Reshaping a minibinder against hydroxymyristoyl-ACP dehydratase

A site that mixes greasy side chains with exposed peptide backbone poses a problem of balance. Covering hydrocarbon is generally favorable, but covering a backbone carbonyl or NH strips away its water, at a cost unless another hydrogen-bond partner takes over. The site on the hydroxymyristoyl-ACP dehydratase from Bacteroidales presented both kinds of surface, spread over helices, loops and strands.

The target sequence was: MTLNDNLYKIISSDTNKRSFRLELIPDCTIYKAHFPGKPITPGVCIIQMASELLSLLMKREMALTTVSNAKFLSIINPLETKNITFTFRKISDGHDNSINVSATITEKDMVFSRLSLIYRCK

The 92-residue minibinder began as: GVEEIMKEVEEDVKDKGEPIVVQLPAKYDEKDKNIIRSVSFLVEPDEDDKDKIFVIIQYASLDIEKNEVSFGKVQEPEKMTYDELKEIIKEQ

A model of the two together, with the target as the first chain:
């Protein structure tokens, strides 16, 4: 399932900063199973969110090809942290039409996740 | 690593009596490079036995080509020791 409008809503975006302000949706069915009474955003969902948001930022369909690194440094509980900021800190051209992407997920002074991903533009 | 994870689990669950969620790093499936896998654990204290815990395990996968997450079956809580949890985490 697509996570935009199901797991999260985009509140605002800033193309110059390559960032998205998101509101998490605690009623999403994913949180009922992960975990009852203590909802936690699954790590693979964070990766899918990155791909959805990158495609919006680039205004093209972006196909994930490689997860170079995915660190989940702190748990994202939508009842405790209702808003997060998703920032693409670096987007650079690689070999063979690949695009190297670094992203961080933060709120205030807290860093929840760091991602290093490789995409191909479709 | 596993040792740091188990220190956090024991601090929250054994020492404070509070549940904790452990979320392991995502990694490629061993046989299918199109699949990224992750596993998470909800660990709760056993109020009747301080050396035991209840654990729910949730498996999740990302299909890279479809950009689509899926989840395994919701598992029933399993009663185990801290050492048994440590061994399960090592196997992931």
């Amino acid at each position: 399932m697509t996570l935009n409008d199901n797991l999260y809503k985009i509140i605002s975006s800033d193309t110059n900063k390559r960032s998205f302000r998101l509101e998490l949706i605690p009623d999403c069915t994913i949180y009922k199973a992960h975990f009852p009474g203590k909802p936690i955003t699954p790590g693979v969902c964070i990766i899918q969110m990155a791909s959805e948001l990158l495609s919006l930022l680039m205004k093209r369909e972006m196909a994930l090809t490689t997860v170079s690194n995915a660190k989940f440094l702190s748990i994202i509980n939508p009842l405790e942290t209702k808003n997060i900021t998703f920032t693409f800190r670096k987007i650079s051209d690689g070999h063979d039409n690949s695009i190297n992407v670094s992203a961080t997920i933060t709120e205030k002074d807290m860093v929840f996740s760091r991602l290093s991903l490789i995409y191909r533009c479709k | 690593g596993v040792e740091e994870i188990m220190k956090e689990v024991e601090e929250d669950v054994k020492d404070k009596g509070e549940p904790i969620v452990v979320q392991l790093p995502a990694k490629y499936d061993e046989k299918d490079k199109n699949i990224i896998r992750s596993v998470s654990f909800l660990v709760e204290p056993d109020e009747d036995d301080k050396d035991k815990i209840f654990v729910i395990i949730q498996y999740a996968s990302l299909d890279i080509e479809k950009n689509e997450v899926s989840f395994g079956k919701v598992q029933e809580p399993e009663k185990m020791t801290y050492d048994e949890l440590k061994e399960i985490i090592k196997e992931q």

The binder met the target with four strands and their loops. Its V21, S40, L42, I56 and Q58 gathered around target F35, while Q23 and A26 lay against target F72. Binder L62 and V69 covered the helix carrying target V44, and binder Y28 and I36 reached target V67 on a strand.

Each step applied one or two swaps to the incumbent, the best design up to that point. All structures and binding effects described here came from computation, not measurement.

Step 1. According to the structural model, Y28G+I64L increased binding to the target. Both swaps lay in binder loops. Glycine gave up the hydrogen bond from Y28 to the backbone of target V67 and made no lasting contact, while the new leucine touched target L64 as the isoleucine had. Elsewhere, binder Q23 gained contact with target P42 and a hydrogen bond to the backbone of G43, and binder P25 replaced A26 against target F72. A more flexible loop may have allowed this resettling, but neither swap was tested alone, so neither could take the credit. Both were carried forward.

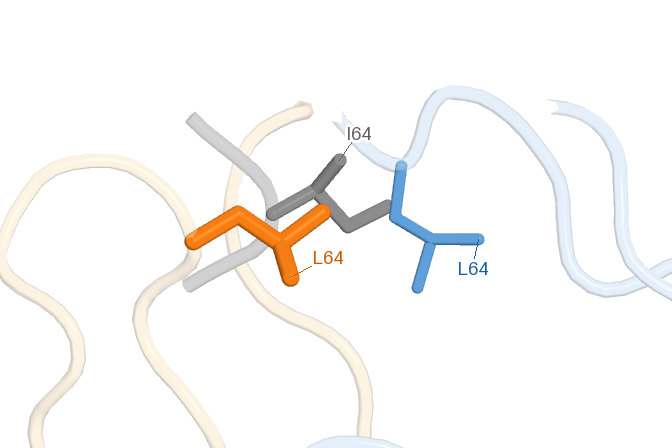
The I64L swap is shown beside target L64, with the old side chain in gray, the new one in orange and the target residue in blue. Only one of the repeated predictions is pictured each time, with dashes for its possible hydrogen bonds; only those that persist from model to model count as bonds in the text.

Step 2. For the binder in complex with the target, Q23F+A60S was predicted to be a strongly affinity-reducing change. On the first strand, Q23 had hydrogen-bonded to the backbone of target T41 and G43. Phenylalanine could do neither, and lay against target I30, A33, H34 and P42 as the binder changed position. On the third strand, S60 formed a hydrogen bond to target H34. The lost backbone bonds were a plausible cause, although the pairing left the blame uncertain. The incumbent stayed.

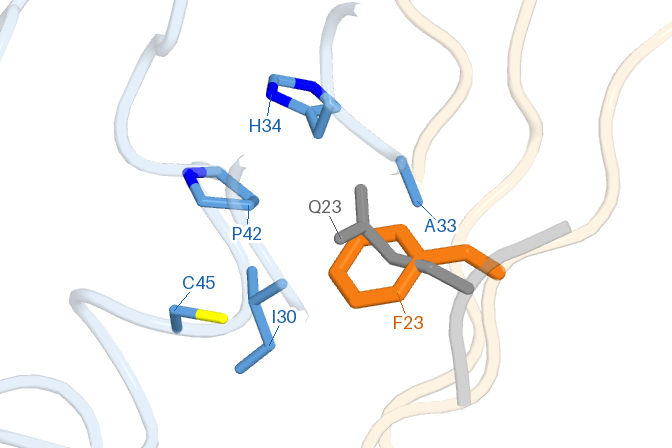
Q23F is shown with target I30, A33, H34, P42 and C45, with the old binder laid onto the new pose.

Step 3. Edited by Q23F alone, the binder was expected to bind much less strongly. The ring found target H34, I40, P42 and F72, but the glutamine's backbone hydrogen bonds disappeared, as did the one from binder S38 to target G43. New bonds from binder N67 and V69 to target Q48 did not make up the difference. This suggested that the polar backbone beside position 23 needed a partner more than it needed hydrophobic cover. The swap was discarded.

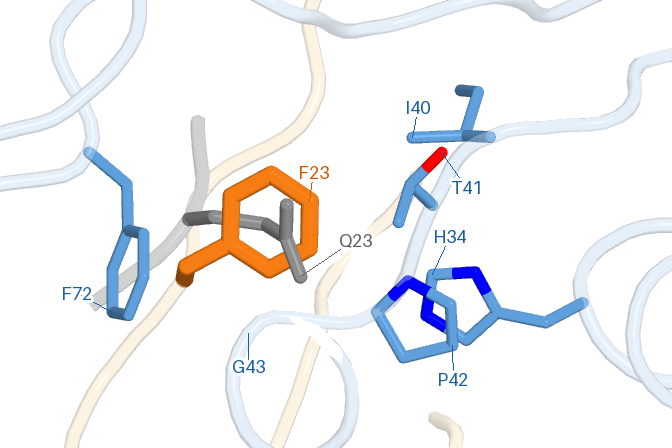
Q23F is shown among target H34, I40, T41, P42, G43 and F72.

Step 4. In the model, S38I decreased binding to the target. This second-strand serine had hydrogen-bonded to the backbone of target G43 and V44, at the start of a helix. Isoleucine touched both and reached target F72, but had no hydroxyl to offer. The first turn of a helix typically leaves NH groups unpaired, so covering them with hydrocarbon probably cost more than the added contact repaid. S38 was retained.

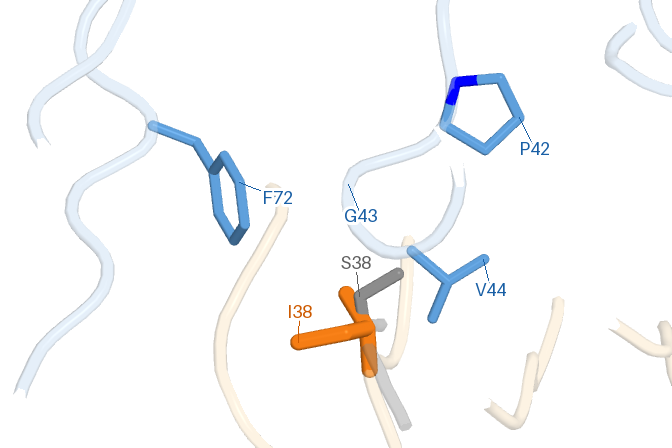
S38I is shown beside target P42, G43, V44 and F72.

Step 5. The I56L variant was computed to be an essentially affinity-neutral change. From the third strand, either isomer rested against target F35. The aromatic ring apparently accepted an aliphatic neighbor of this size regardless of where it branched. With no clear gain, the incumbent kept I56.

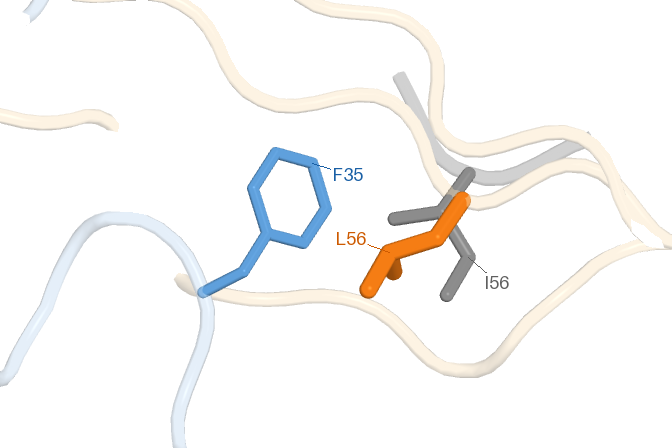
I56L is shown next to target F35.

Step 6. With R37W, the binder was predicted to bind about as strongly as before. Arginine at this second-strand position only grazed target V44, and tryptophan did no more. A hydrogen bond appeared between binder N67 and target Q48 without evident benefit. Even a drastic change in chemistry can matter little when the side chain hardly meets the target, and the swap was not kept.

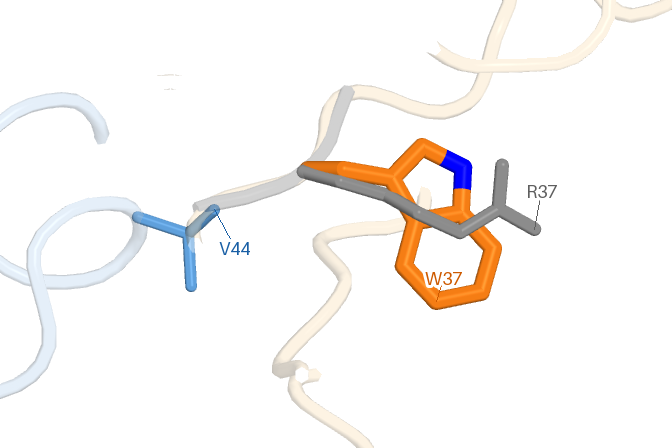
R37W is shown with target V44.

Step 7. According to the model, F71I increased binding to the target. On the fourth strand, isoleucine contacted the same target residues as phenylalanine had: I30, A33, H34 and P42. Binder V74 gained contact with target P36, while a backbone hydrogen bond between binder N67 and target M1 was lost. The smaller side chain may have let the neighboring loop settle closer, though the contacts alone did not establish why it helped. F71I joined Y28G and I64L in the incumbent.

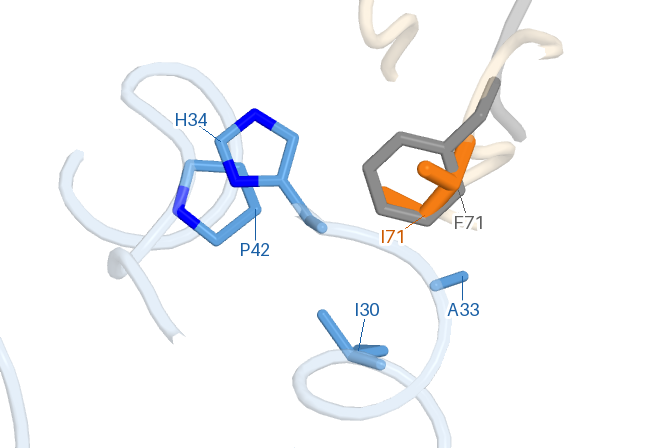
F71I is shown among target I30, A33, H34 and P42.

Step 8. In the modelled complex, Q23F+G28H was an affinity-reducing change. The loop histidine touched target T66 and V67 and hydrogen-bonded to the V67 backbone. Meanwhile, F23 lay against target H34, I40 and F72 without the bonds to T41 and G43, and binder S38 again lost its bond to target G43. Given step 3, phenylalanine was the likelier culprit, and the pair could not reveal what histidine was worth alone. The incumbent was unchanged.

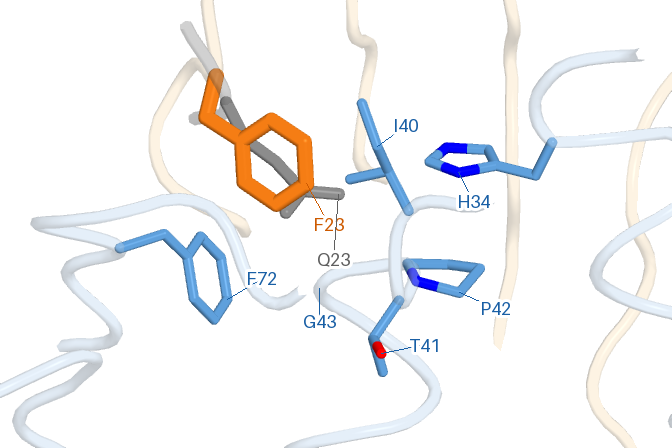
Q23F is shown with target H34, I40, T41, P42, G43 and F72.

Step 9. Edited by A60S, the binder was expected to hold the target about as tightly as the incumbent did. Alanine had only brushed target P42 and V44, and serine added just a glancing contact with H34, without the hydrogen bond seen in step 2. Either small side chain seemed to fit, so A60 remained.

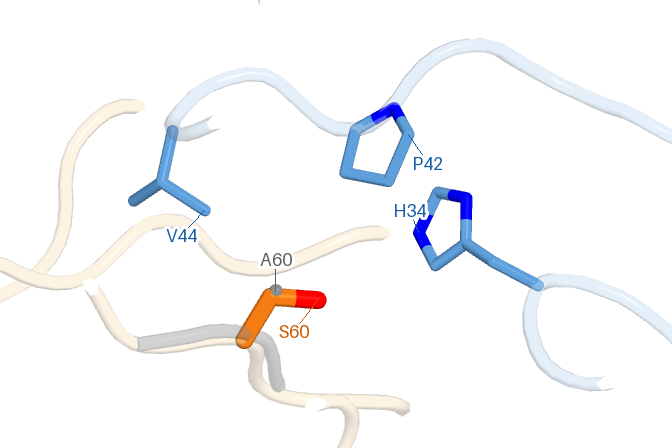
A60S is shown near target H34, P42 and V44.

Step 10. The model indicated that Q23F, now tried alone on the incumbent carrying I71, greatly decreased binding. Glutamine had bonded to the backbone of target T41 and G43 while touching P42 and F72. The variant could not be placed reliably on the target, so it offered no new contacts to interpret. The result agreed with step 3, and Q23 stayed.

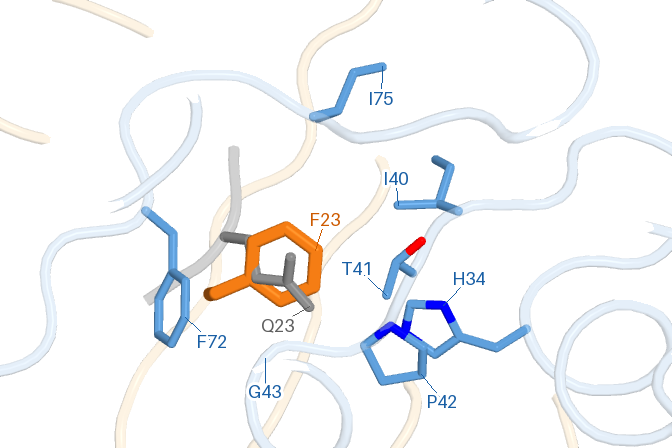
Q23F is shown alongside target H34, I40, T41, P42, G43, F72 and I75.

Step 11. The Q23H+L62R variant was predicted to reduce affinity sharply. Histidine kept a hydrogen bond to the backbone of target G43 and touched P42, F72 and I75, but lost the bond to T41. On the third strand, R62 preserved leucine's contacts with target V44 and Q48 and added a hydrogen bond to S51. The binder also moved on the target. Histidine may have been an incomplete substitute for the amide, or a charge may have suited the V44 patch poorly, and this step could not separate the two. Neither was kept.

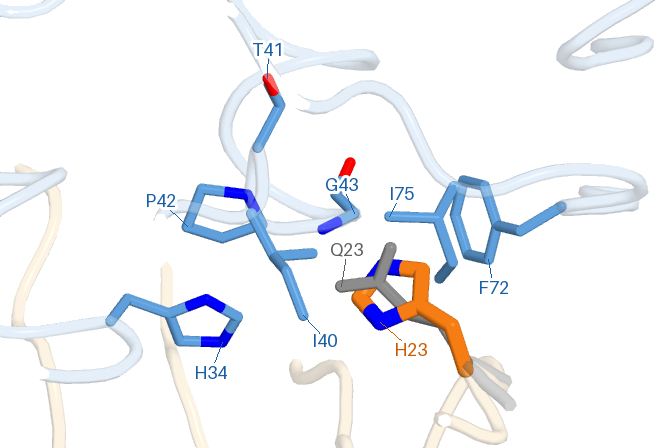
Q23H is shown with target H34, I40, T41, P42, G43, F72 and I75.

Step 12. With G28H alone, the binder was predicted to bind more strongly. Where glycine had offered no stable contact, histidine lay against target T66 and V67 and hydrogen-bonded to the V67 backbone. Nearby, binder A26 formed a backbone-to-backbone hydrogen bond with target A70 and took over from binder P25 against target F72. Binder Q23 lost its contact with target P42 and its bond to G43, but gained I75. Fastening this loop along the target strand probably outweighed those losses, and H28 entered the incumbent.

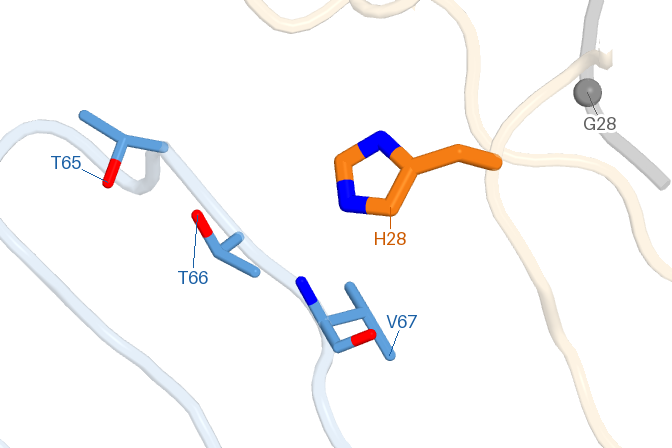
G28H is shown beside target T65, T66 and V67.

Step 13. According to the structural model, S38M decreased binding. Methionine traded serine's hydrogen bond to the backbone of target V44 for nonpolar contact with G43, V44 and F72. Binder Q23 also lost touch with target F72 and I75, and the bond between binder A26 and target A70 disappeared. A flexible hydrophobic residue had now fared like the branched one in step 4, pointing to a preference for serine's hydroxyl, its small size or both. The swap was dropped.

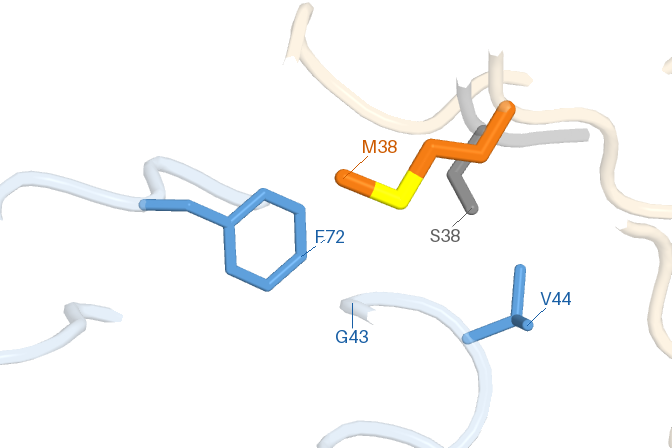
S38M is shown with target G43, V44 and F72.

Step 14. For the bound complex, I36D+N67E was computed to be a strongly affinity-reducing change. On the second strand, I36 had rested against target V67, which aspartate scarcely reached. On the fourth, binder E67 formed a salt bridge with target K122, but the binder sat differently and its H28 lost hold of target T66 and V67. Placing a carboxylate beside a nonpolar patch may have been costly, though either swap could have caused the movement. Both were rejected.

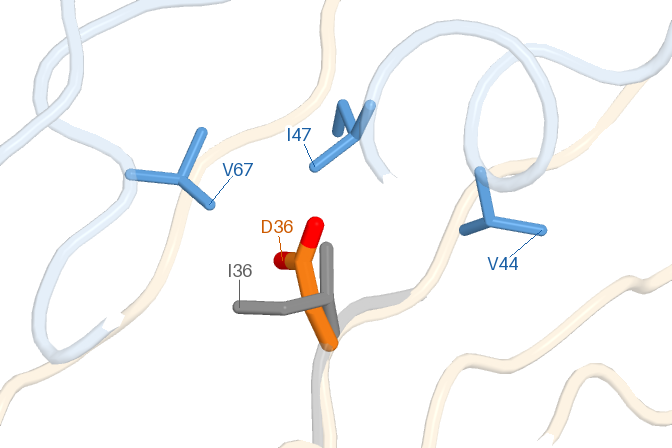
I36D is shown near target V44, I47 and V67.

Step 15. Edited by A60L, the binder was expected to bind far less strongly. Leucine made fuller contact with target P42 and V44 than alanine had, and reached H34 too. However, the first strand's contacts rearranged: binder V21 and Q23 lost target I75, and Q23 lost F72 while regaining P42 and the bond to G43. Since serine had been tolerated, the likeliest reading was that leucine was too bulky for the space. The incumbent kept A60.

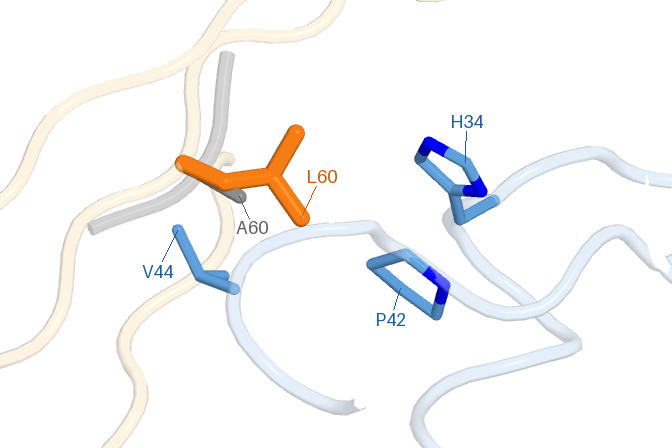
A60L is shown among target H34, P42 and V44.

Step 16. In the model, H28W+Q58R greatly decreased binding. Tryptophan touched target T65 in place of T66 and V67, the hydrogen bond to V67 vanished, and binder A26 lost its bond to target A70. On the third strand, R58 reproduced glutamine's bond to the backbone of target A33 and its contacts with H34 and F35. The visible losses thus centered on the loop, although a cost from arginine's charge could not be excluded. The incumbent stood.

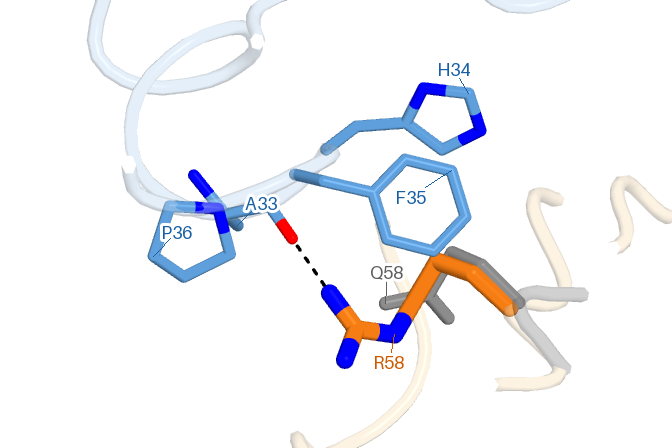
Q58R is shown with target A33, H34, F35 and P36.

Step 17. The H28I variant was predicted to be a strongly affinity-reducing change. Isoleucine still touched target T66, but its side chain could not hydrogen-bond to V67. The bond from binder A26 to target A70 went too, along with contacts from binder L62 to target I47 and from binder L64 to target T65. Glycine had also lacked these hydrogen bonds yet trailed histidine by less, so isoleucine's branched shape may have imposed a further cost on the loop. H28 was retained.

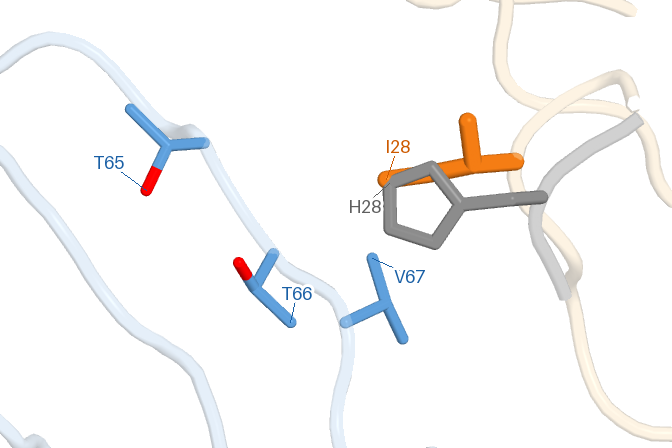
H28I is shown beside target T65, T66 and V67.

The best design overall was the incumbent from step 12, which differed from the start by Y28H+I64L+F71I. It was predicted to bind far better than the starting design, and its interface was modelled with confidence.

Its sequence was: GVEEIMKEVEEDVKDKGEPIVVQLPAKHDEKDKNIIRSVSFLVEPDEDDKDKIFVIIQYASLDLEKNEVSIGKVQEPEKMTYDELKEIIKEQ

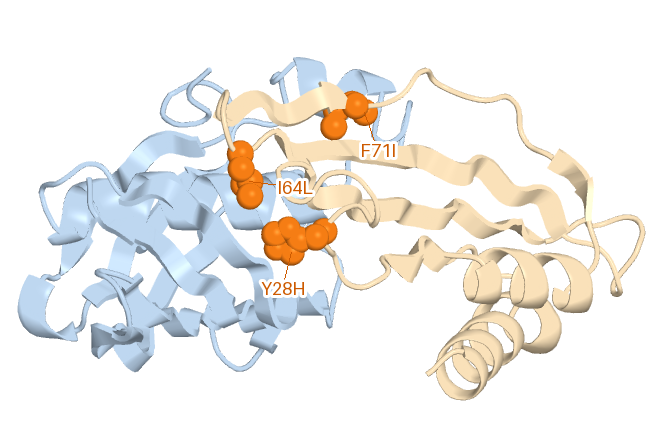
The whole final complex is shown with the target in pale blue, the binder in pale orange and the side chains changed by Y28H+I64L+F71I as orange spheres.

Taken together, the predictions favored a binder that gave the target's exposed backbone well-placed polar partners. Binder Q23 served target T41, the small hydroxyl of binder S38 served target V44, and binder H28 served target V67, accompanied by backbone pairing between binder A26 and target A70. Binder S40 and Q58 added hydrogen bonds to target H34 and A33, respectively, although their individual worth was not tested.

Around these bonds, the predictions favored moderately sized aliphatic side chains: isoleucine over phenylalanine at binder position 71, and either isoleucine or leucine at 56 against target F35. Binder I36, L62 and L64 supplied further nonpolar contact, but those positions were only ever changed in paired swaps. Position 60 suited a small residue such as alanine or serine. The swaps to avoid, on this computed evidence, were those that put hydrophobic side chains in place of the hydrogen-bonding ones at 23, 28 and 38, those that added bulk at 60 and, less certainly, those that introduced charge at 36 or 62.